# Substitutions in a minibinder against a Vibrio FluMu domain protein

The starting design is a 68-residue helical minibinder, modelled with its first and third helices against a Mu-like prophage FluMu N-terminal domain-containing protein from Vibrio.

Target sequence: MQTILVICAAHSGYRRAGVEFQKGENVFAGDSFSDNQIAQIEADPRLKFVLQANAAEITPITQGDNTAGLLDSTGVSTALSFGEAIAQLDRNNPDHFTSAGKPQLGALEPLMQQPLTAKQRDELWEAHNALPDTTQSEG

Starting binder sequence: SRDAAIADKVDDITNPVIEKWLAEPGGIDVKKAMKDVKKELKKNGLGQYYDKYKDEAEDQINEAKALS

Predicted starting complex, target first:
């Protein structure tokens, strides 16, 4: 079953396409809107139209008025594994990897969304290097 | 359709009036907000549509007031 999320950035009582919205997240059944209404909602800069397959993640930290300014910050809505975090890092960036070639704790922690100790980092790094090719099924 | 296009323009006028009144420290005065809607419709060449849309506009204003 599909649901529709309409995010209203304006105010409660905001009206578009014959529909009245509350500020923030508005959830509708997937058949609530005609094609014409969808077009009007998608054209409105104060509204964001999202089709969801279920109670999918609704992140409060999507682009908004107070978080939109970061140029090279994470946009990560889910925690990455160690291997995935390493894939995001730049081997030439001294903020990402030490001169010894180990990943920096300060770069890993925001991507993995958990604290790490140097011991844990070193253990994970050595295990990562000891593995053969790390193939994963990707969609 | 022309009716959908006009309704869209009326919403473009009514929505900012509500936003303005929500910013007022004393809250929304429904009667004055309706006068503002009528004035802005006339200013935009849509005064003839006030009677058609005034009930919907008043519903929006009342909803914004109740939820503010």
């Amino acid at each position: 079953m599909q649901t529709i999320l309409v995010i209203c950035a304006a105010h409660s009582g905001y009206r578009r396409a014959g529909v009245e919205f509350q500020k923030g997240e508005n959830v509708f059944a997937g058949d609530s809107f005609s094609d014409n209404q969808i077009a009007q909602i998608e054209a409105d800069p104060r509204l964001k139209f999202v089709l969801q397959a279920n109670a999918a993640e609704i992140t409060p930290i999507t682009q908004g008025d107070n978080t939109a300014g970061l140029l090279d910050s994470t946009g990560v809505s889910t925690a990455l594994s160690f291997g995935e975090a390493i894939a995001q890092l730049d081997r030439n960036n001294p903020d990402h990897f030490t001169s010894a070639g180990k990943p920096q704790l300060g770069a890993l922690e925001p991507l993995m969304q958990q604290p790490l100790t140097a011991k844990q980092r070193d253990e994970l790094w050595e295990a990562h290097n000891a593995l053969p090719d790390t193939t994963q099924s990707e969609g | 359709s022309r009716d959908a296009a006009i309704a869209d323009k009326v919403d473009d006028i009514t929505n900012p009036v509500i936003e303005k009144w929500l910013a007022e420290p004393g809250g929304i005065d429904v009667k004055k907000a309706m006068k503002d809607v009528k004035k802005e419709l006339k200013k935009n060449g849509l005064g003839q549509y006030y009677d058609k849309y005034k009930d919907e506009a008043e519903d929006q204003i009342n909803e914004a007031k109740a939820l503010s």

Helix 1 runs along the target's strand residues Tyr14, Arg15 and Arg16 and reaches its loop residues His11 and Arg46. Helix 3 meets the target's Ser12, Gly13, Arg15 and Glu20. Every structure and every effect on binding described here comes from computation, not from experiment.

Each variant is compared with the baseline, the best design up to that point.

## 1. What does D8N do beside the target's Arg16?

Prediction: D8N comes out ahead of the starting design. In helix 1, Asp8 makes a backbone hydrogen bond and a salt bridge with target Arg16. Asn8 keeps the first and replaces the second with another hydrogen bond. A neutral amide of similar size apparently suits this spot, though the contacts do not show why it beats a charge pair. D8N is carried forward.

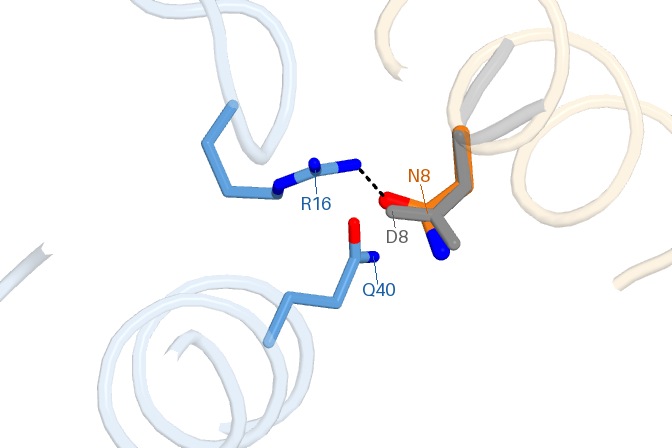
D8N with target Arg16 and Gln40, showing the old side chain in gray, the new one in orange and target residues in blue. The close-ups each come from a single predicted structure, whose polar contacts are dashed; the text follows the consensus of the predictions, so the two can differ.

## 2. How does D12P fare in helix 1?

Prediction: D12P falls far behind the baseline. The binder's Asp12 forms a salt bridge with target Arg16, whereas the proline variant has no reliable placement on the target. Proline removes both the charge and a backbone NH that a helix normally uses, and either loss could matter.

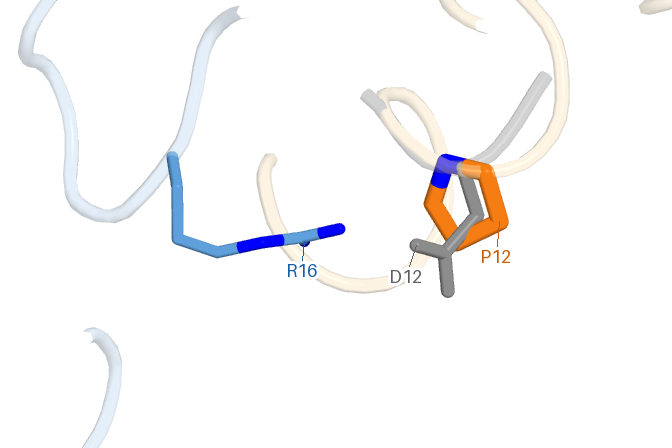
D12P beside target Arg16.

## 3. What follows from lengthening the amide with N8Q?

Prediction: N8Q comes out far behind. The binder's Asn8 hydrogen-bonds to target Arg16, but with glutamine the complex cannot be modelled with confidence. Since both side chains end in an amide, the extra methylene may put that group out of register. Asn8 stays.

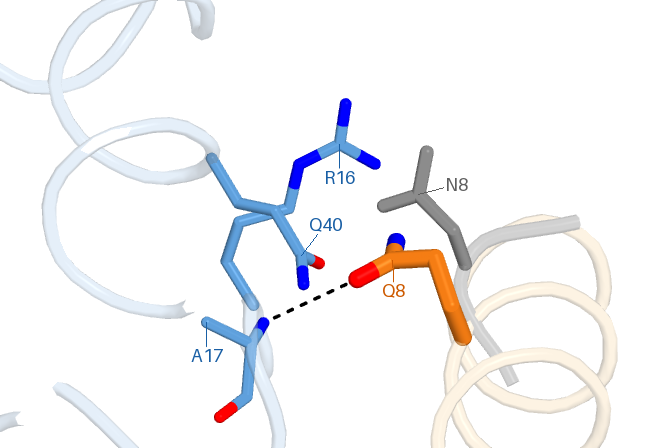
N8Q with target Arg16, Ala17 and Gln40.

## 4. What about shortening an amide with Q60N?

Prediction: Q60N lands far behind the baseline. From helix 3, Gln60 hydrogen-bonds to the backbone of target Gly13 and rests against the target's Gly13, Arg15 and Glu20. No dependable arrangement emerges with asparagine, which is probably too short to make the same backbone bond.

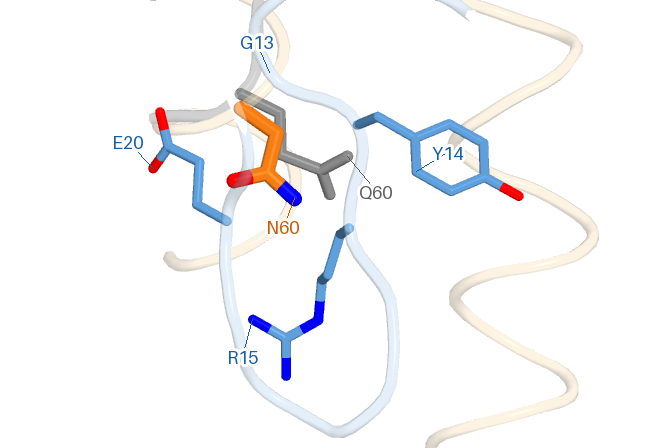
Q60N with target Gly13, Tyr14, Arg15 and Glu20.

## 5. How does the charge reversal E56R compare?

Prediction: With E56R, the design ends up far behind. Glu56 in helix 3 lies against target Arg15 and forms a salt bridge with it, while the variant's position on the target is uncertain. A likely reason is that an attractive pair has become two neighbouring positive charges.

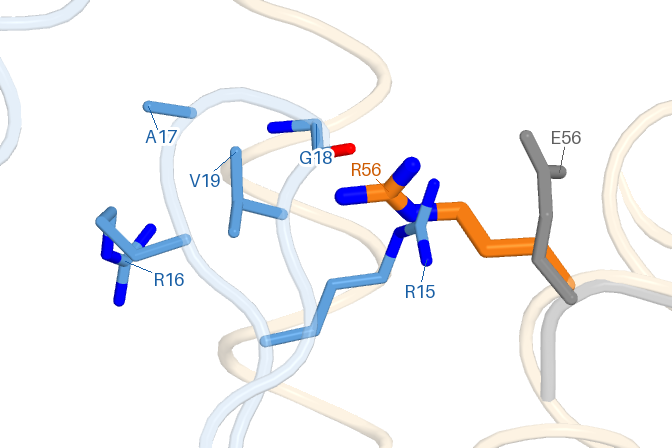
E56R with the target stretch from Arg15 to Val19.

## 6. What happens when N15L/Q60I makes two sites hydrophobic?

Prediction: N15L/Q60I comes out far behind. The binder's Asn15, in helix 1, makes a backbone hydrogen bond to target His11, leans on target Tyr14 and bonds to the backbone of target Arg15. The binder's Gln60 bonds to the target backbone at Gly13. The variant yields no trustworthy complex, plausibly because hydrocarbon side chains cannot replace the amides' hydrogen bonds. Each substitution's share is unknown.

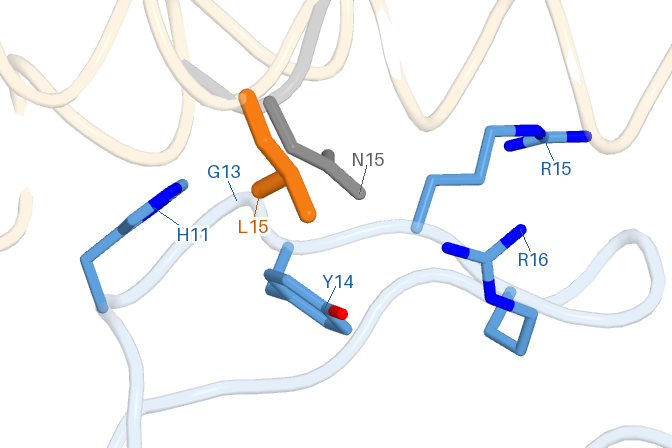
N15L with target His11, Gly13, Tyr14, Arg15 and Arg16.

## 7. What does the shorter acid in E19D do?

Prediction: E19D puts the design far behind. Glu19 in helix 1 lies against target His11 and forms a salt bridge with target Arg46. With aspartate, the binder has no well-defined placement. The charge is unchanged, which suggests that reach matters here.

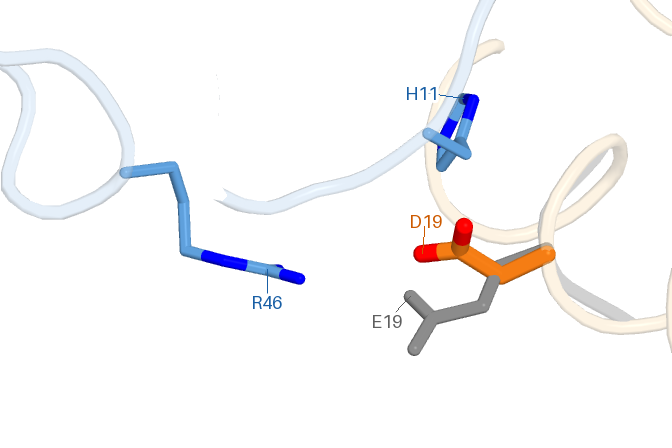
E19D with target His11 and Arg46.

## 8. How does D59H fare near the target's Glu20?

Prediction: D59H comes out ahead. Asp59 in helix 3 only grazes target Glu20, while His59 rests against it and forms a hydrogen bond. Offering a hydrogen-bond donor to a carboxylate, in place of another acid, is a plausible source of the gain. The baseline now carries D8N/D59H.

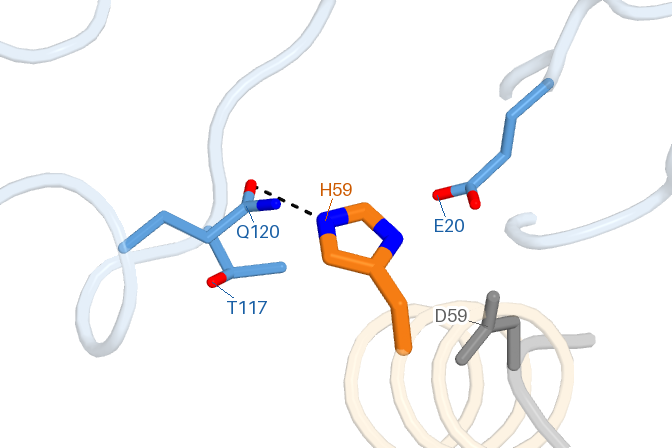
D59H with target Glu20, Thr117 and Gln120.

## 9. What is the effect of D11Q/Q60Y?

Prediction: D11Q/Q60Y finishes far behind the new baseline. The binder's Asp11 and Gln60 both touch target Arg15, and Gln60 also bonds to the backbone of target Gly13. The variant cannot be placed reliably. Losing an acid beside the arginine or fitting a bulky ring against the strand could each be responsible.

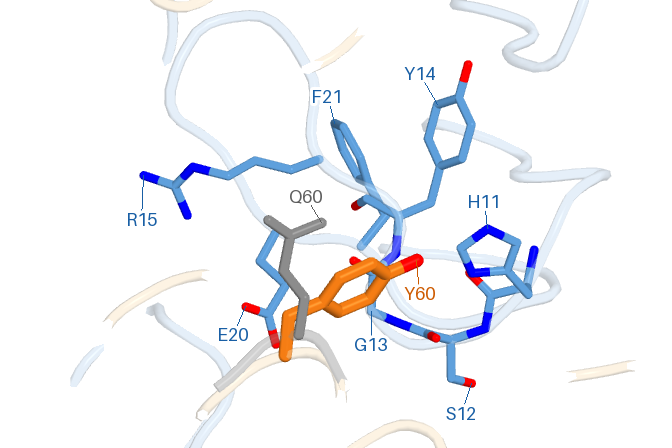
Q60Y with target residues including Gly13, Tyr14, Arg15 and Glu20.

## 10. What happens when E19G removes a side chain?

Prediction: E19G comes out far behind. The binder's Glu19 contacts target His11 and pairs with target Arg46, whereas glycine hardly reaches the histidine and loses the salt bridge. A new bridge between binder Asp11 and target Arg15 evidently does not compensate. Glycine may also loosen the helix, but together with E19D this points to a need for glutamate's length.

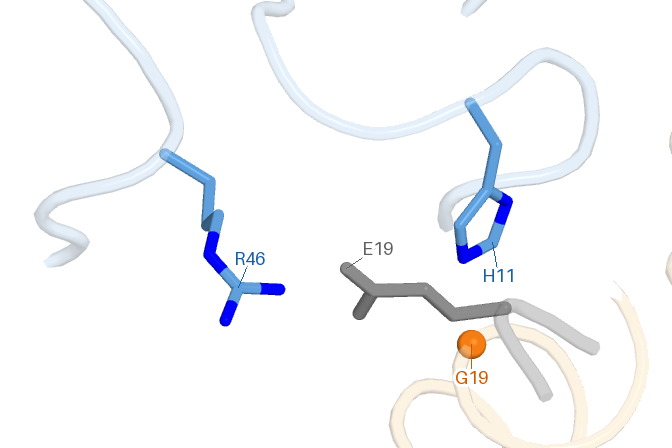
E19G with target His11 and Arg46.

## 11. How does the aromatic substitution N8W compare?

Prediction: N8W leaves the design far behind. The binder's Asn8 sits against target Arg16 and hydrogen-bonds to it, while tryptophan gives no convincing complex. Its large ring probably cannot reproduce the small amide's bonding geometry.

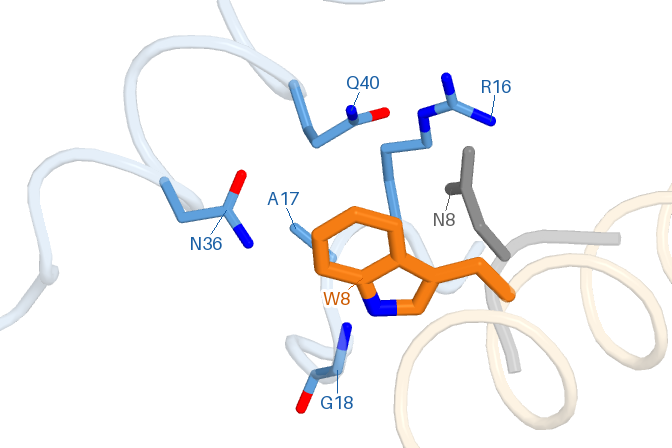
N8W with target Arg16, Ala17, Gly18, Asn36 and Gln40.

## 12. What does neutralizing an acid with E63Q do?

Prediction: E63Q comes out about level with the baseline. Glu63 in helix 3 sits near the like charge of target Glu20 and hydrogen-bonds to target Gln22. Glutamine only brushes those two residues and the target's Ser12 and Gly13. Relief of repulsion may be offset by the lost hydrogen bond. The substitution is not carried forward.

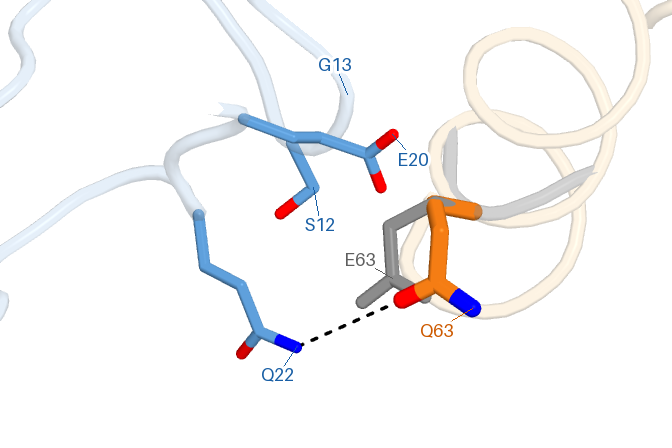
E63Q with target Ser12, Gly13, Glu20 and Gln22.

## 13. How does E56I/H59E fare in helix 3?

Prediction: E56I/H59E falls behind. The binder's Ile56 still touches target Arg15 but cannot form glutamate's salt bridge, and its Glu59 has no lasting target contact where histidine bonded to target Glu20. Elsewhere, binder Asp11 gains a bridge to target Arg15, and binder Leu67 loses contact with target Gln22. Either lost polar interaction could contribute to the decline.

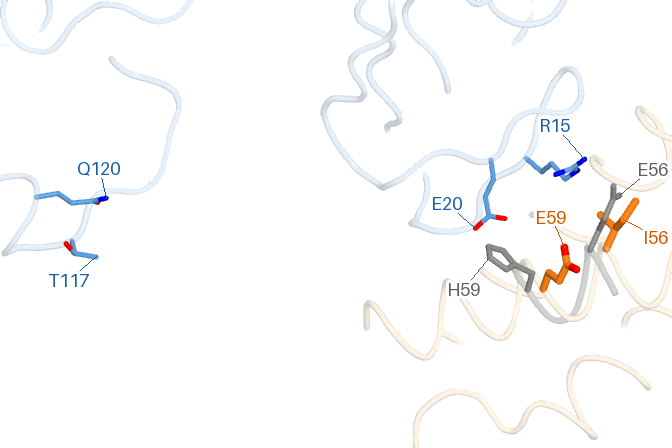
E56I/H59E with target Arg15, Glu20, Thr117 and Gln120.

## 14. What does N15I do as a single substitution?

Prediction: N15I comes out far behind. The binder's Asn15 engages the target's His11, Tyr14 and Arg15, but isoleucine leaves the binding arrangement unresolved. With binder Gln60 intact this time, a change at position 15 alone is enough for a large drop. The likely cause is loss of the amide's hydrogen bond to the target backbone.

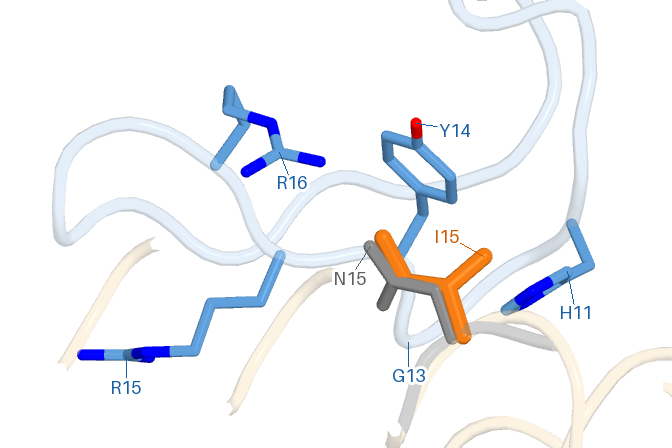
N15I with target His11, Gly13, Tyr14, Arg15 and Arg16.

## 15. How does Q60N behave next to the binder's His59?

Prediction: Q60N again ends far behind. This time the contacts can be read: binder Asn60 still touches target Gly13 and Arg15, but it hydrogen-bonds to target Glu20 instead of the Gly13 backbone. Binder Asp11 also gains a salt bridge with target Arg15. Neither new interaction seems to replace the backbone bond that glutamine reaches.

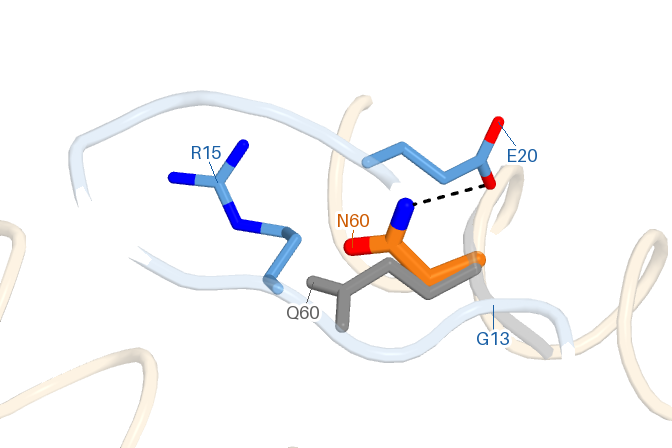
Q60N with target Gly13, Arg15 and Glu20.

## 16. What does E63A/L67D do at the end of helix 3?

Prediction: E63A/L67D comes out ahead. Alanine at binder position 63 removes the like charge near target Glu20 and the hydrogen bond to target Gln22, leaving only glancing contacts. Binder Leu67 lies against target Ser12 and Gln22, while Asp67 stays against the serine and hydrogen-bonds to it. The salt bridge from binder Asp11 to target Arg15 also appears, as it does in several losing variants.

The new serine bond and reduced repulsion may both help, but neither substitution is tested alone. Both join the baseline.

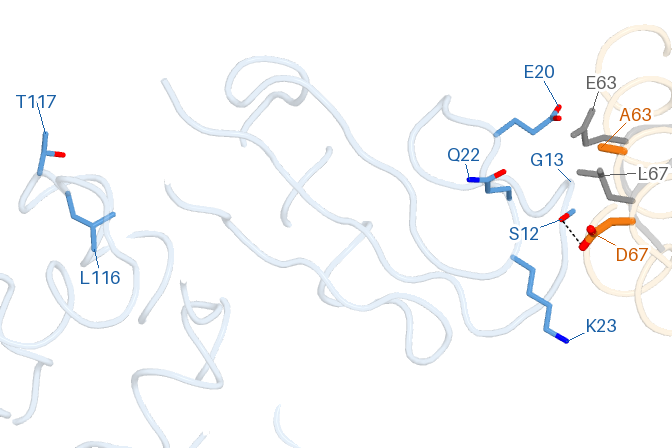
E63A/L67D with target residues including Ser12, Gly13, Glu20 and Gln22.

## 17. How does I18M/L22E fare around the target's His11?

Prediction: I18M/L22E drops far behind. Ile18 and Leu22 in helix 1 both press against target His11, and the variant finds no credible placement. A more flexible side chain and a charged one may disrupt this small hydrophobic patch, though their effects cannot be separated.

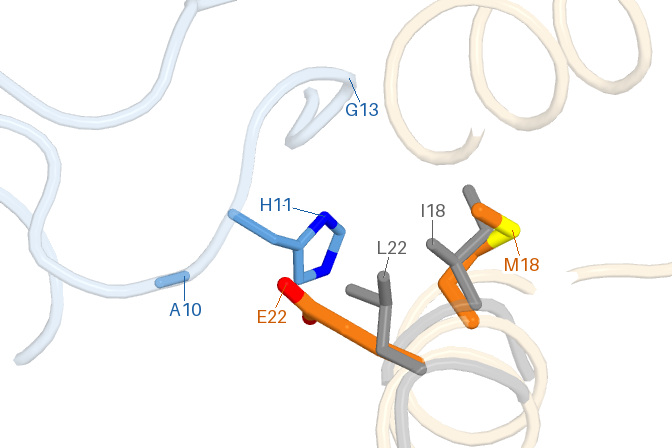
I18M/L22E with target Ala10, His11 and Gly13.

## 18. What is the effect of L22I/A64T?

Prediction: L22I/A64T comes out behind. Binder Ile22 keeps leucine's contact with target His11, and binder Thr64 bonds to the backbone of target Ser12, which alanine scarcely meets. However, binder Asn15 loses its backbone hydrogen bond to target His11. The beta-branched side chains may shift the fit against this loop, costing more than the added bond supplies.

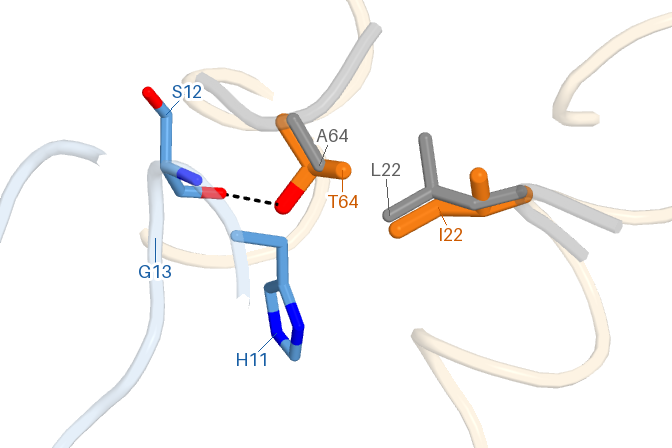
L22I/A64T with target His11, Ser12 and Gly13.

## 19. How does N8Y/H59N compare?

Prediction: N8Y/H59N finishes behind the baseline. Binder Tyr8 trades asparagine's hydrogen bond to target Arg16 for contact with target Ala17 and Gln40. Binder Asn59 barely reaches target Glu20, losing histidine's hydrogen bond. Binder Gln60 also loses contact with that glutamate, while binder Ala63 settles against target Ser12. The new packing apparently does not repay the lost interactions, although a ring at position 8 can be accommodated in this model.

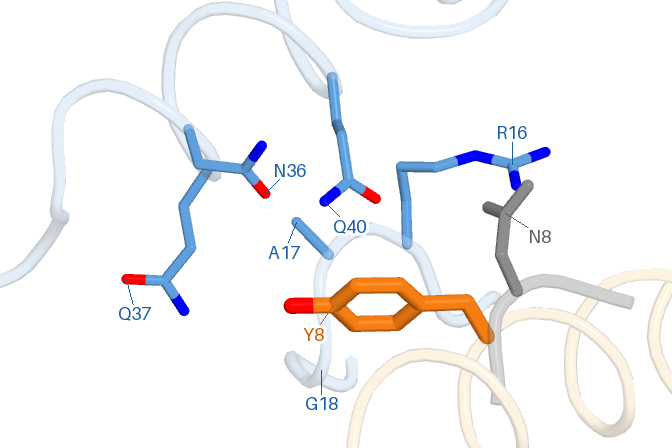
N8Y with target residues including Arg16, Ala17 and Gln40.

## Which design is best overall?

The best design carries D8N/D59H/E63A/L67D. It comes out far ahead of the starting design in the prediction, and its interface is modelled with confidence.

Final binder sequence: SRDAAIANKVDDITNPVIEKWLAEPGGIDVKKAMKDVKKELKKNGLGQYYDKYKDEAEHQINAAKADS

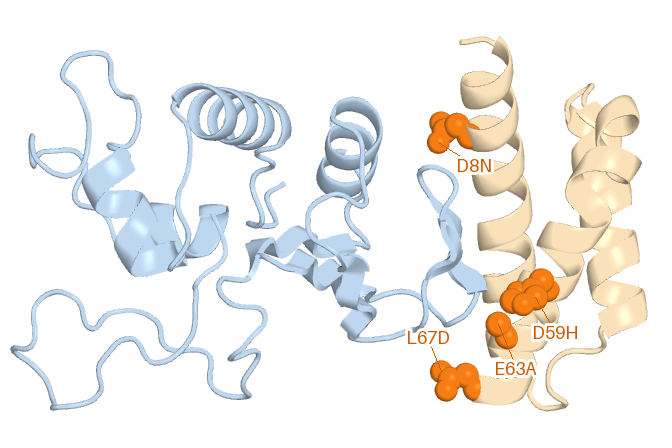
The final complex, with the target in pale blue, the binder in pale orange and the side chains changed by D8N/D59H/E63A/L67D as orange spheres.

## What does this target want from a binder?

The predictions favor amides that reach the target's backbone: binder Asn15 for target Arg15, and binder Gln60 for target Gly13. Around them, they favor acids facing the arginines, with binder Asp11 and Glu56 at target Arg15, binder Asp12 at target Arg16, and the full length of binder Glu19 at target Arg46. At binder position 8, the small neutral asparagine does best among the residues tried.

In the best model, the binder's hydrophobic Ile18 and Leu22 cover target His11, and its His59 hydrogen-bonds to target Glu20. The binder's small Ala63 and polar Asp67 are favored as a pair near target Ser12.

The predictions disfavor changing side-chain length at binder positions 8, 19 and 60, even when the functional group is kept. They also argue against proline at 12, a hydrophobic residue at 15, glycine at 19 and a positive charge at 56.